User: What is the target, and where does the binder sit on it?

Expert: The target is a bacterial MarR family transcriptional regulator, possibly a single domain of it. An antibody Fv sits against its N-terminal segment and helices near both ends of the chain. All structures and outcomes here are computed, and none has been confirmed by experiment.

User: These are the sequences, with residues numbered sequentially along each chain.

Target: MEIDKVSLLILSILQESNATRPGTGMTLREIANEVNLSADRTYALITVSRKVWAMRDMGYVTSKLKTNKADMFYISAKGKEIREVLLSEE

Starting design: VH: QVQLVQSGAEVKETGESLNISCKVSGNSDTAYSISWVRQMPGNGLEWMGRIVPFLSRTNYRPSFQGHVTISADKSTSTAYLQWRSLKASDTAMYYCARATFYVTDSGGPYPLTDIWGQGTMVTVSS VL: EIVMTQSPLTLPVTPGAPASISCRSSQSLLYNGEINYLDWYLQKPGQSPQLLIYLASKRFSGVPDRFSGSGSGTDFTLKISRVEAEDVGVYYCMQNKRLPDFGQGTRLEIK

What does heavy-chain Y32F/F54H do?

Expert: It comes out ahead in the prediction and becomes the baseline. In CDR-H1, Tyr32 has no steady contact, whereas Phe32 packs on target Lys5. In CDR-H2, Phe54 lies against target Lys5, Leu8 and Leu9; His54 keeps only Lys5 but hydrogen-bonds to its backbone. Heavy-chain Thr30 also gains a hydrogen bond to target Glu2, and heavy-chain Ala31 one to the Ile3 backbone. A closer fit to the N-terminus may explain the gain, though neither mutation can be credited alone.

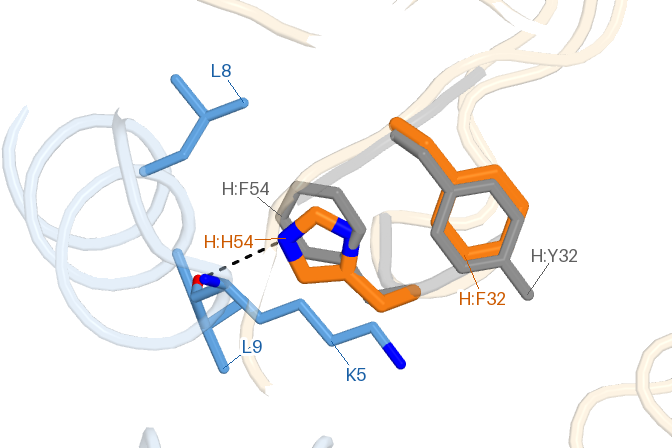
Heavy-chain Y32F/F54H beside target Lys5, Leu8 and Leu9, with old side chains gray, new ones orange and target residues blue. Here and below, any dashes link polar atoms that lie close in one sampled model; only those that persist from model to model count as bonds in the text.

User: How about heavy-chain T30D/L55Y?

Expert: Predicted binding is greatly reduced, and the variant has no reliable pose. In the baseline, Thr30 hydrogen-bonds to target Glu2, and Leu55 in CDR-H2 nestles against target Leu8, Leu9 and Leu87. Aspartate may repel Glu2, and tyrosine may crowd the leucines.

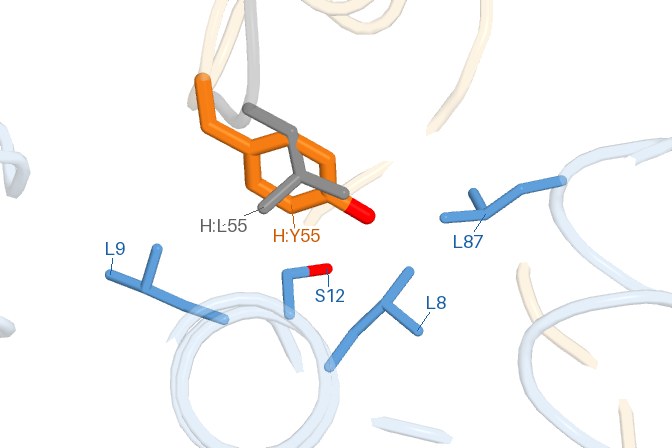
Heavy-chain L55Y, laid onto the baseline pose, near target Leu8, Leu9, Ser12 and Leu87.

User: And heavy-chain T30E/A31F?

Expert: This is a large predicted loss, with no dependable placement. Glutamate would again put a negative charge beside target Glu2. Ala31 bonds backbone to backbone with target Ile3 while touching Asp4, Lys5 and Leu8, so there is probably little room for a ring.

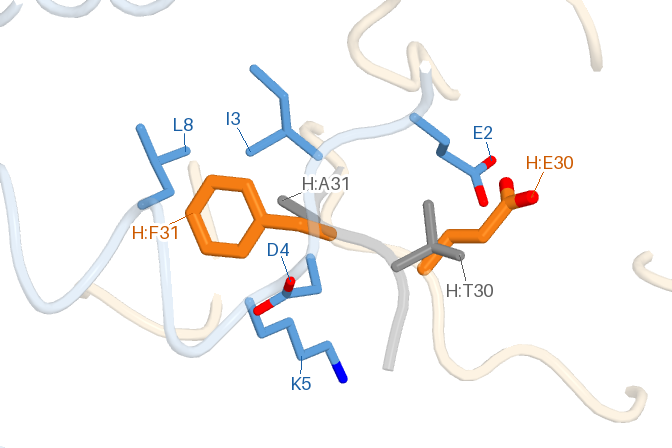
Heavy-chain T30E/A31F, laid onto the baseline pose, beside target Glu2 through Lys5 and Leu8.

User: What happens with heavy-chain T30I/P109T?

Expert: It falls far behind in the prediction. Ile30 still touches target Glu2 but cannot make threonine's hydrogen bond. In CDR-H3, Pro109 packs on target Ile82, Val85 and Leu86, and Thr109 loses Val85. Light-chain Tyr31 also stops packing on target Glu81. Proline may both shape the loop and suit this nonpolar surface, but its effect is not isolated.

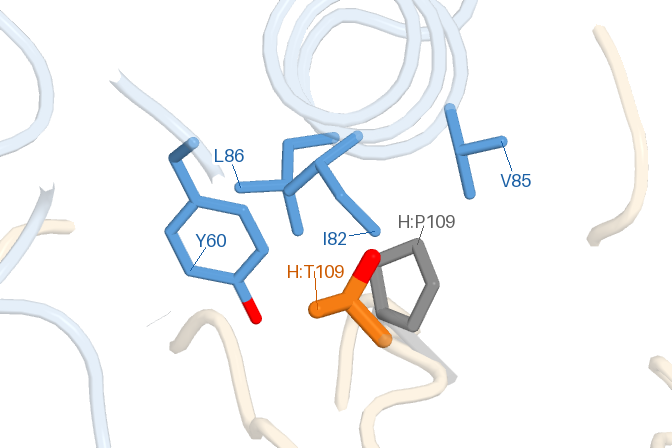
Heavy-chain P109T with target Tyr60, Ile82, Val85 and Leu86.

User: What about heavy-chain A31V/P109K?

Expert: The pair is computed to be strongly unfavorable, leaving the pose uncertain. Branched valine may not fit where Ala31 meets the target's N-terminal segment, and lysine brings a charge to the hydrophobic patch under Pro109. Either could be responsible.

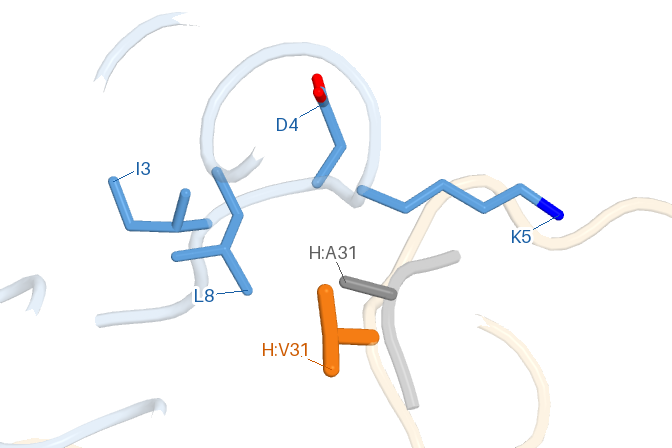
Heavy-chain A31V near target Ile3, Asp4, Lys5 and Leu8.

User: How does heavy-chain D29S/F101H fare?

Expert: It is predicted to bind much more weakly, and no trustworthy pose emerges. Asp29 in CDR-H1 bonds to target Lys5 through the backbone, which serine could also do in principle. Phe101 in CDR-H3 bonds to the backbone of target Ile3 and packs on Ile3, Leu8 and Leu86. Smaller, more polar histidine may suit that cluster poorly, though D29S could contribute.

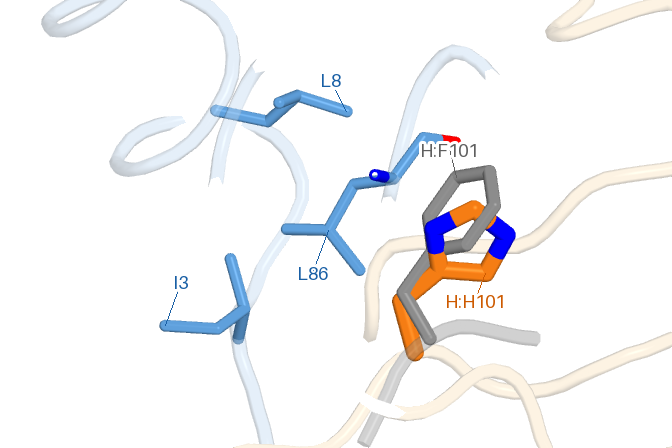
Heavy-chain F101H with target Ile3, Leu8 and Leu86.

User: And heavy-chain S106R?

Expert: Predicted binding is essentially unchanged, so the baseline stays. Neither serine nor arginine at this CDR-H3 position touches the target steadily. Elsewhere, heavy-chain Val103 gains contact with target Tyr60, and heavy-chain Lys74 loses a hydrogen bond to the backbone of target Ser38.

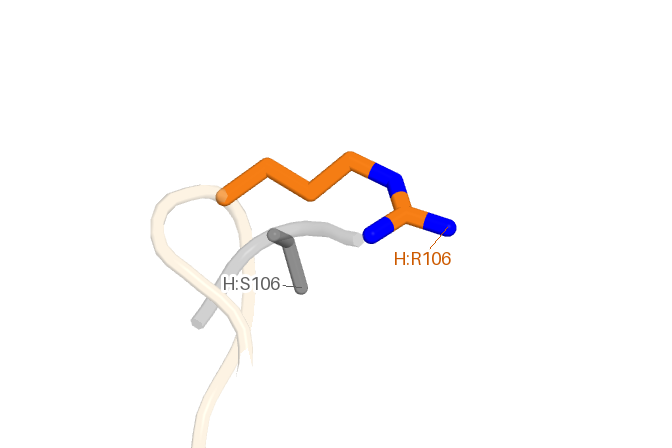
Heavy-chain S106R, with no target residue close enough to draw.

User: What about heavy-chain A31W with light-chain N32F?

Expert: The result is a large predicted loss, without a credible pose. Asn32 in CDR-L1 only grazes target Glu81, whereas Ala31 is closely surrounded by target residues. That makes tryptophan's bulk the likelier cause, although every replacement at heavy-chain 31 so far comes with a second mutation.

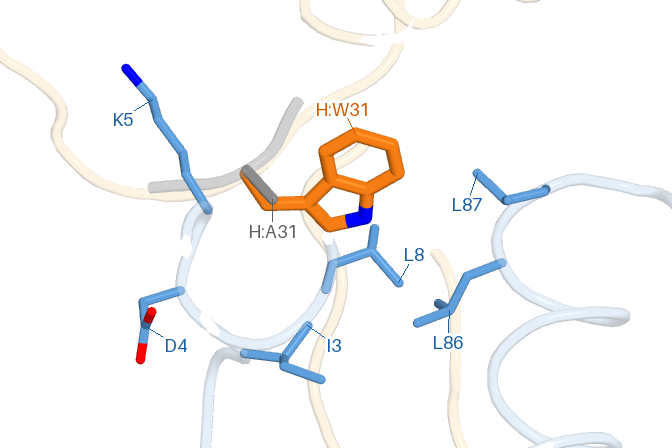
Heavy-chain A31W amid target Ile3, Asp4, Lys5, Leu8, Leu86 and Leu87.

User: What does heavy-chain S56T do?

Expert: It comes out about level in the prediction and is not kept. This CDR-H2 position has no steady target contact with either residue. The bond from heavy-chain Lys74 to target Ser38 again disappears, apparently at little cost.

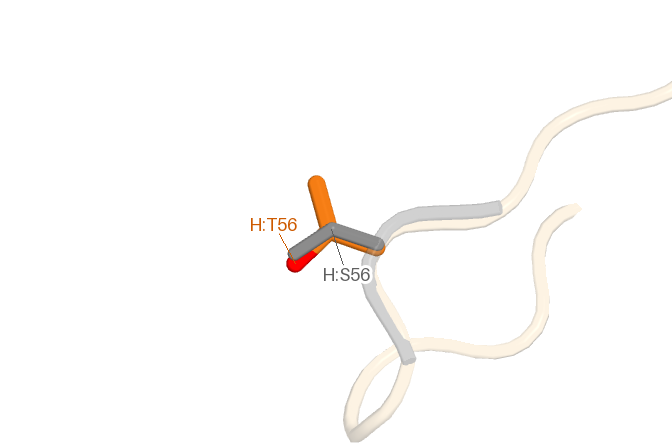
Heavy-chain S56T, with no target residue within drawing range.

User: And heavy-chain S33D?

Expert: It is computed to be strongly unfavorable. Neither residue at this CDR-H1 position contacts the target steadily, so direct contacts do not explain it. The Lys74 bond goes again, and heavy-chain Phe101 and Tyr102 lose packing on target Ile3 and Met1, respectively. The new charge may disturb CDR-H3 indirectly.

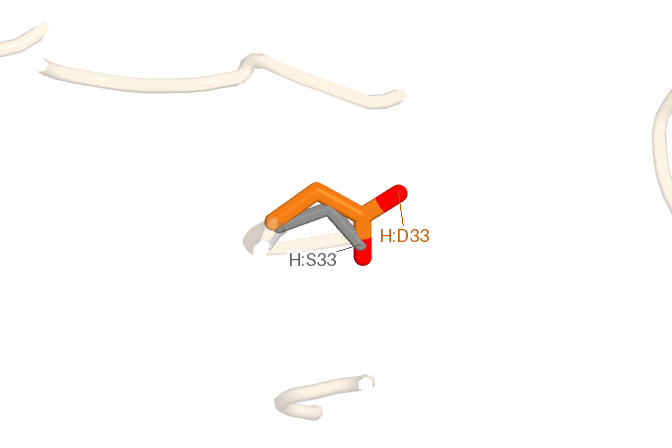
Heavy-chain S33D, with the old binder laid onto the new pose and no target residue near enough to draw.

User: How about heavy-chain R57I/G108N?

Expert: Predicted binding is improved, and this becomes the baseline. Arg57 in CDR-H2 forms salt bridges with target Glu16 and Glu89 and packs on Leu87 and Glu89, but it also sits near the like-charged Arg83. Ile57 keeps just the Leu87 contact. Relief of repulsion may outweigh the lost salt bridges. Position 108 in CDR-H3 has no steady contact before or after, yet asparagine could affect the loop's shape, so the credit is unresolved.

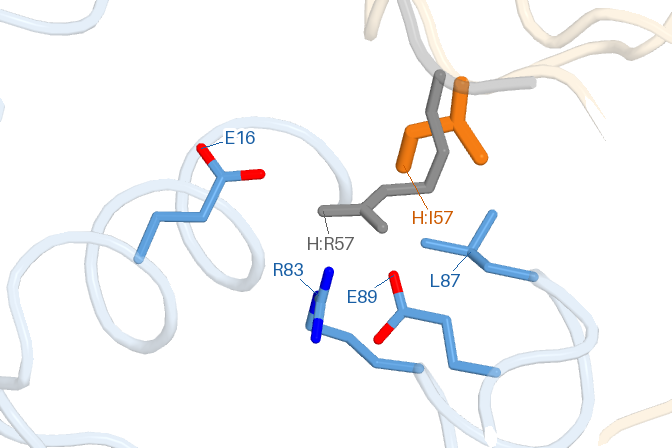
Heavy-chain R57I with target Glu16, Arg83, Leu87 and Glu89.

User: What happens with heavy-chain N59G/F101D?

Expert: The variant comes out far behind in the prediction and cannot be placed reliably. Asn59 in CDR-H2 merely brushes target Leu87 and Ser88. Trading Phe101 for a charge among target Ile3, Leu8 and Leu86 seems the more damaging change, though glycine might also loosen CDR-H2.

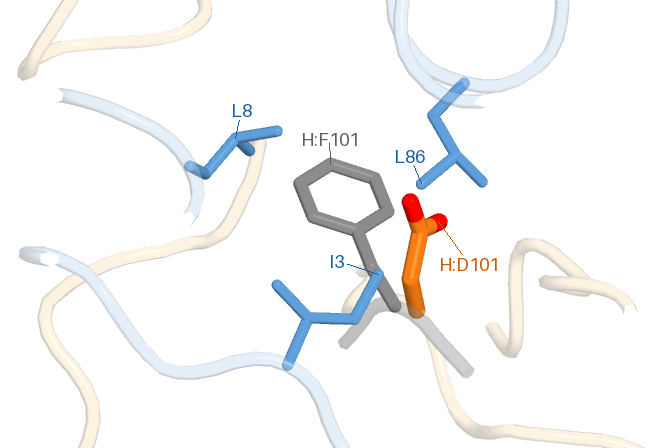
Heavy-chain F101D, laid onto the baseline pose, with target Ile3, Leu8 and Leu86.

User: And heavy-chain L55Y alone?

Expert: It is a large predicted loss by itself, again with an uncertain pose. Leucine's fit against target Leu8, Leu9 and Leu87 apparently does not extend to a longer, hydroxyl-bearing ring. The earlier T30D/L55Y result therefore says little about aspartate at 30.

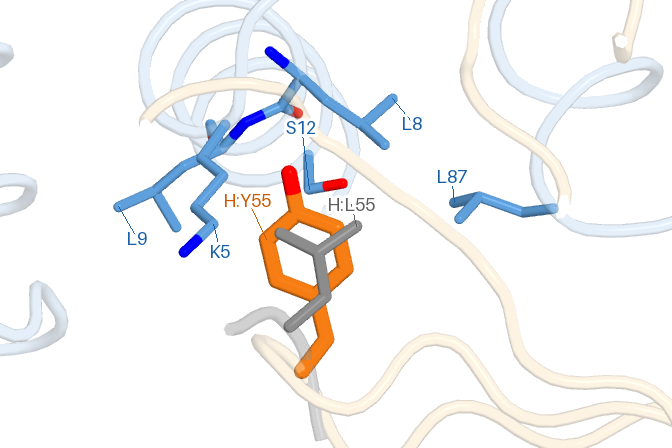
Heavy-chain L55Y near target Lys5, Leu8, Leu9, Ser12 and Leu87.

User: What about heavy-chain T30A?

Expert: It is predicted to bind more tightly and becomes the baseline. Ala30 still packs on target Glu2 but gives up threonine's hydrogen bond. That bond is evidently dispensable, so its absence is a poor explanation for the T30I/P109T result. A smaller side chain may let the loop settle better, though the contacts do not show why.

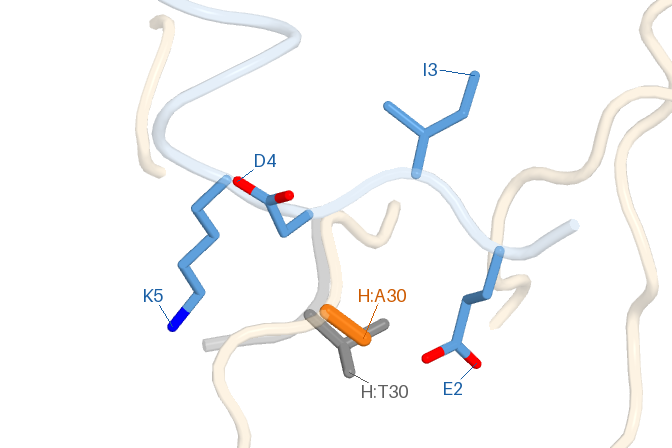
Heavy-chain T30A beside target Glu2, Ile3, Asp4 and Lys5.

User: How does heavy-chain L55Y/V103I fare?

Expert: Predicted binding is sharply reduced. Tyr55 keeps the leucine contacts and hydrogen-bonds to the backbone of target Lys5, but heavy-chain His54 loses its own bond there, and heavy-chain Arg50 stops packing on target Leu87. In CDR-H3, Ile103 retains valine's backbone bond to target Met1 and its contact with Ile82, while exchanging Ile3 for Tyr60. Tyrosine displacing its neighbors would fit all the L55Y results; V103I cannot be judged separately.

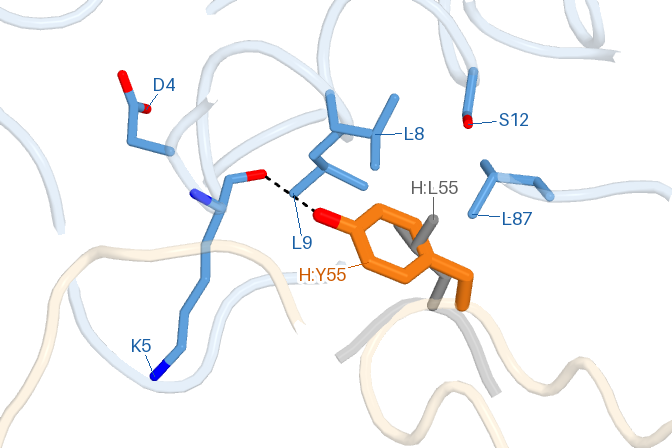
Heavy-chain L55Y with target Asp4, Lys5, Leu8, Leu9, Ser12 and Leu87.

User: And heavy-chain F101Y?

Expert: It comes out behind in the prediction, though less severely than the variants carrying histidine or aspartate here. Tyr101 keeps phenylalanine's contacts with target Ile3, Leu8 and Leu86. However, heavy-chain Arg50 loses its bond to the Leu86 backbone and its packing on Leu87, and heavy-chain Ala31 loses packing on Lys5. The added hydroxyl probably fits this nonpolar cluster poorly and shifts nearby residues.

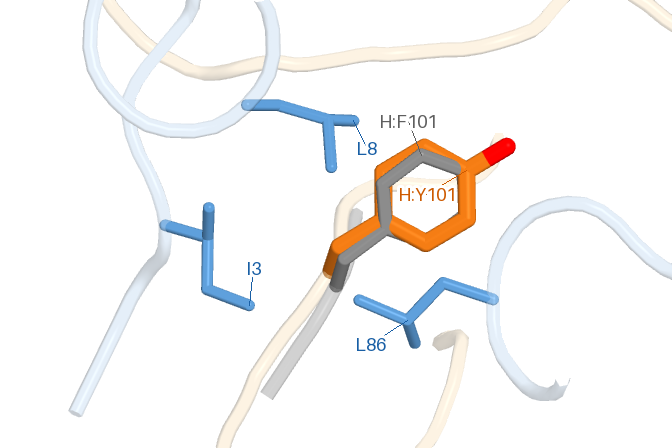
Heavy-chain F101Y with target Ile3, Leu8 and Leu86.

User: What does heavy-chain Y102H do?

Expert: Predicted binding is about the same, so the baseline stands. Tyr102 in CDR-H3 packs on target Met1 and Glu2 and hydrogen-bonds to Glu2, while His102 keeps only the Glu2 packing. Heavy-chain Gly107 loses a bond to target Lys78, but heavy-chain Val103 gains packing on Met1, which may compensate.

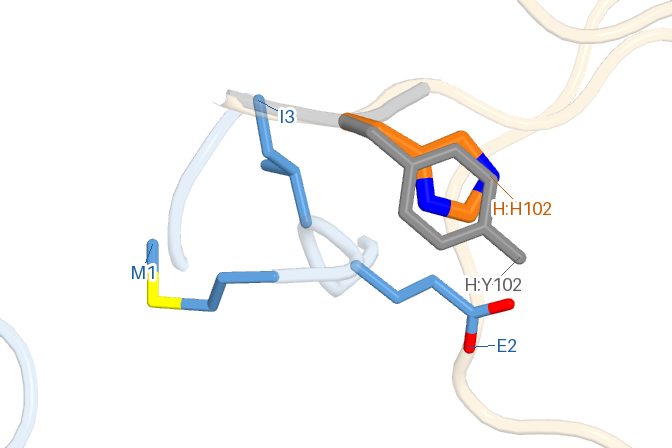
Heavy-chain Y102H beside target Met1, Glu2 and Ile3.

User: Which design is best overall?

Expert: The one carrying heavy-chain T30A/Y32F/F54H/R57I/G108N, with the light chain unchanged. It comes out far ahead of the start in the prediction, and its interface is modelled with confidence.

Final design: VH: QVQLVQSGAEVKETGESLNISCKVSGNSDAAFSISWVRQMPGNGLEWMGRIVPHLSITNYRPSFQGHVTISADKSTSTAYLQWRSLKASDTAMYYCARATFYVTDSGNPYPLTDIWGQGTMVTVSS VL: EIVMTQSPLTLPVTPGAPASISCRSSQSLLYNGEINYLDWYLQKPGQSPQLLIYLASKRFSGVPDRFSGSGSGTDFTLKISRVEAEDVGVYYCMQNKRLPDFGQGTRLEIK

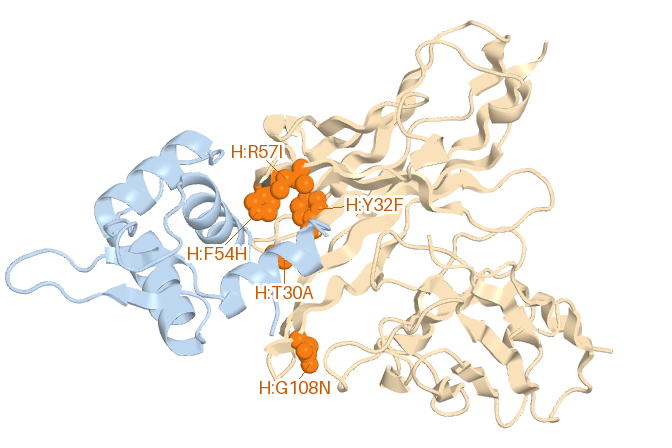
The final complex, with the target pale blue, the binder pale orange and side chains that differ from the start as orange spheres.

User: So what does this target want from a binder?

Expert: The predictions favor a close backbone fit to its N-terminus, with heavy-chain 29, 31, 101 and 103 hydrogen-bonding to target Lys5, Ile3 and Met1. Alanine suits heavy-chain 30 and probably 31, while Phe32 and His54 are favored together beside Lys5.

The target's hydrophobic surface appears to want well-sized nonpolar side chains: heavy-chain Phe101 against Ile3, Leu8 and Leu86, Leu55 against Leu8, Leu9 and Leu87, and Pro109 against Ile82, Val85 and Leu86. Ile57, paired with Asn108, is preferred to the original arginine and glycine. Around this core, heavy-chain Arg50 bonds to target Leu86 through Ser88, and light-chain Tyr31 and Asn32 bond to target Glu81.

Heavy-chain 56, 102 and 106 tolerate the replacements tried. The predictions argue against tyrosine at heavy-chain 55 or 101 and aspartate at 33. On evidence from paired mutations only, they also disfavor bulk at 31 and polar or charged residues at 101 and 109.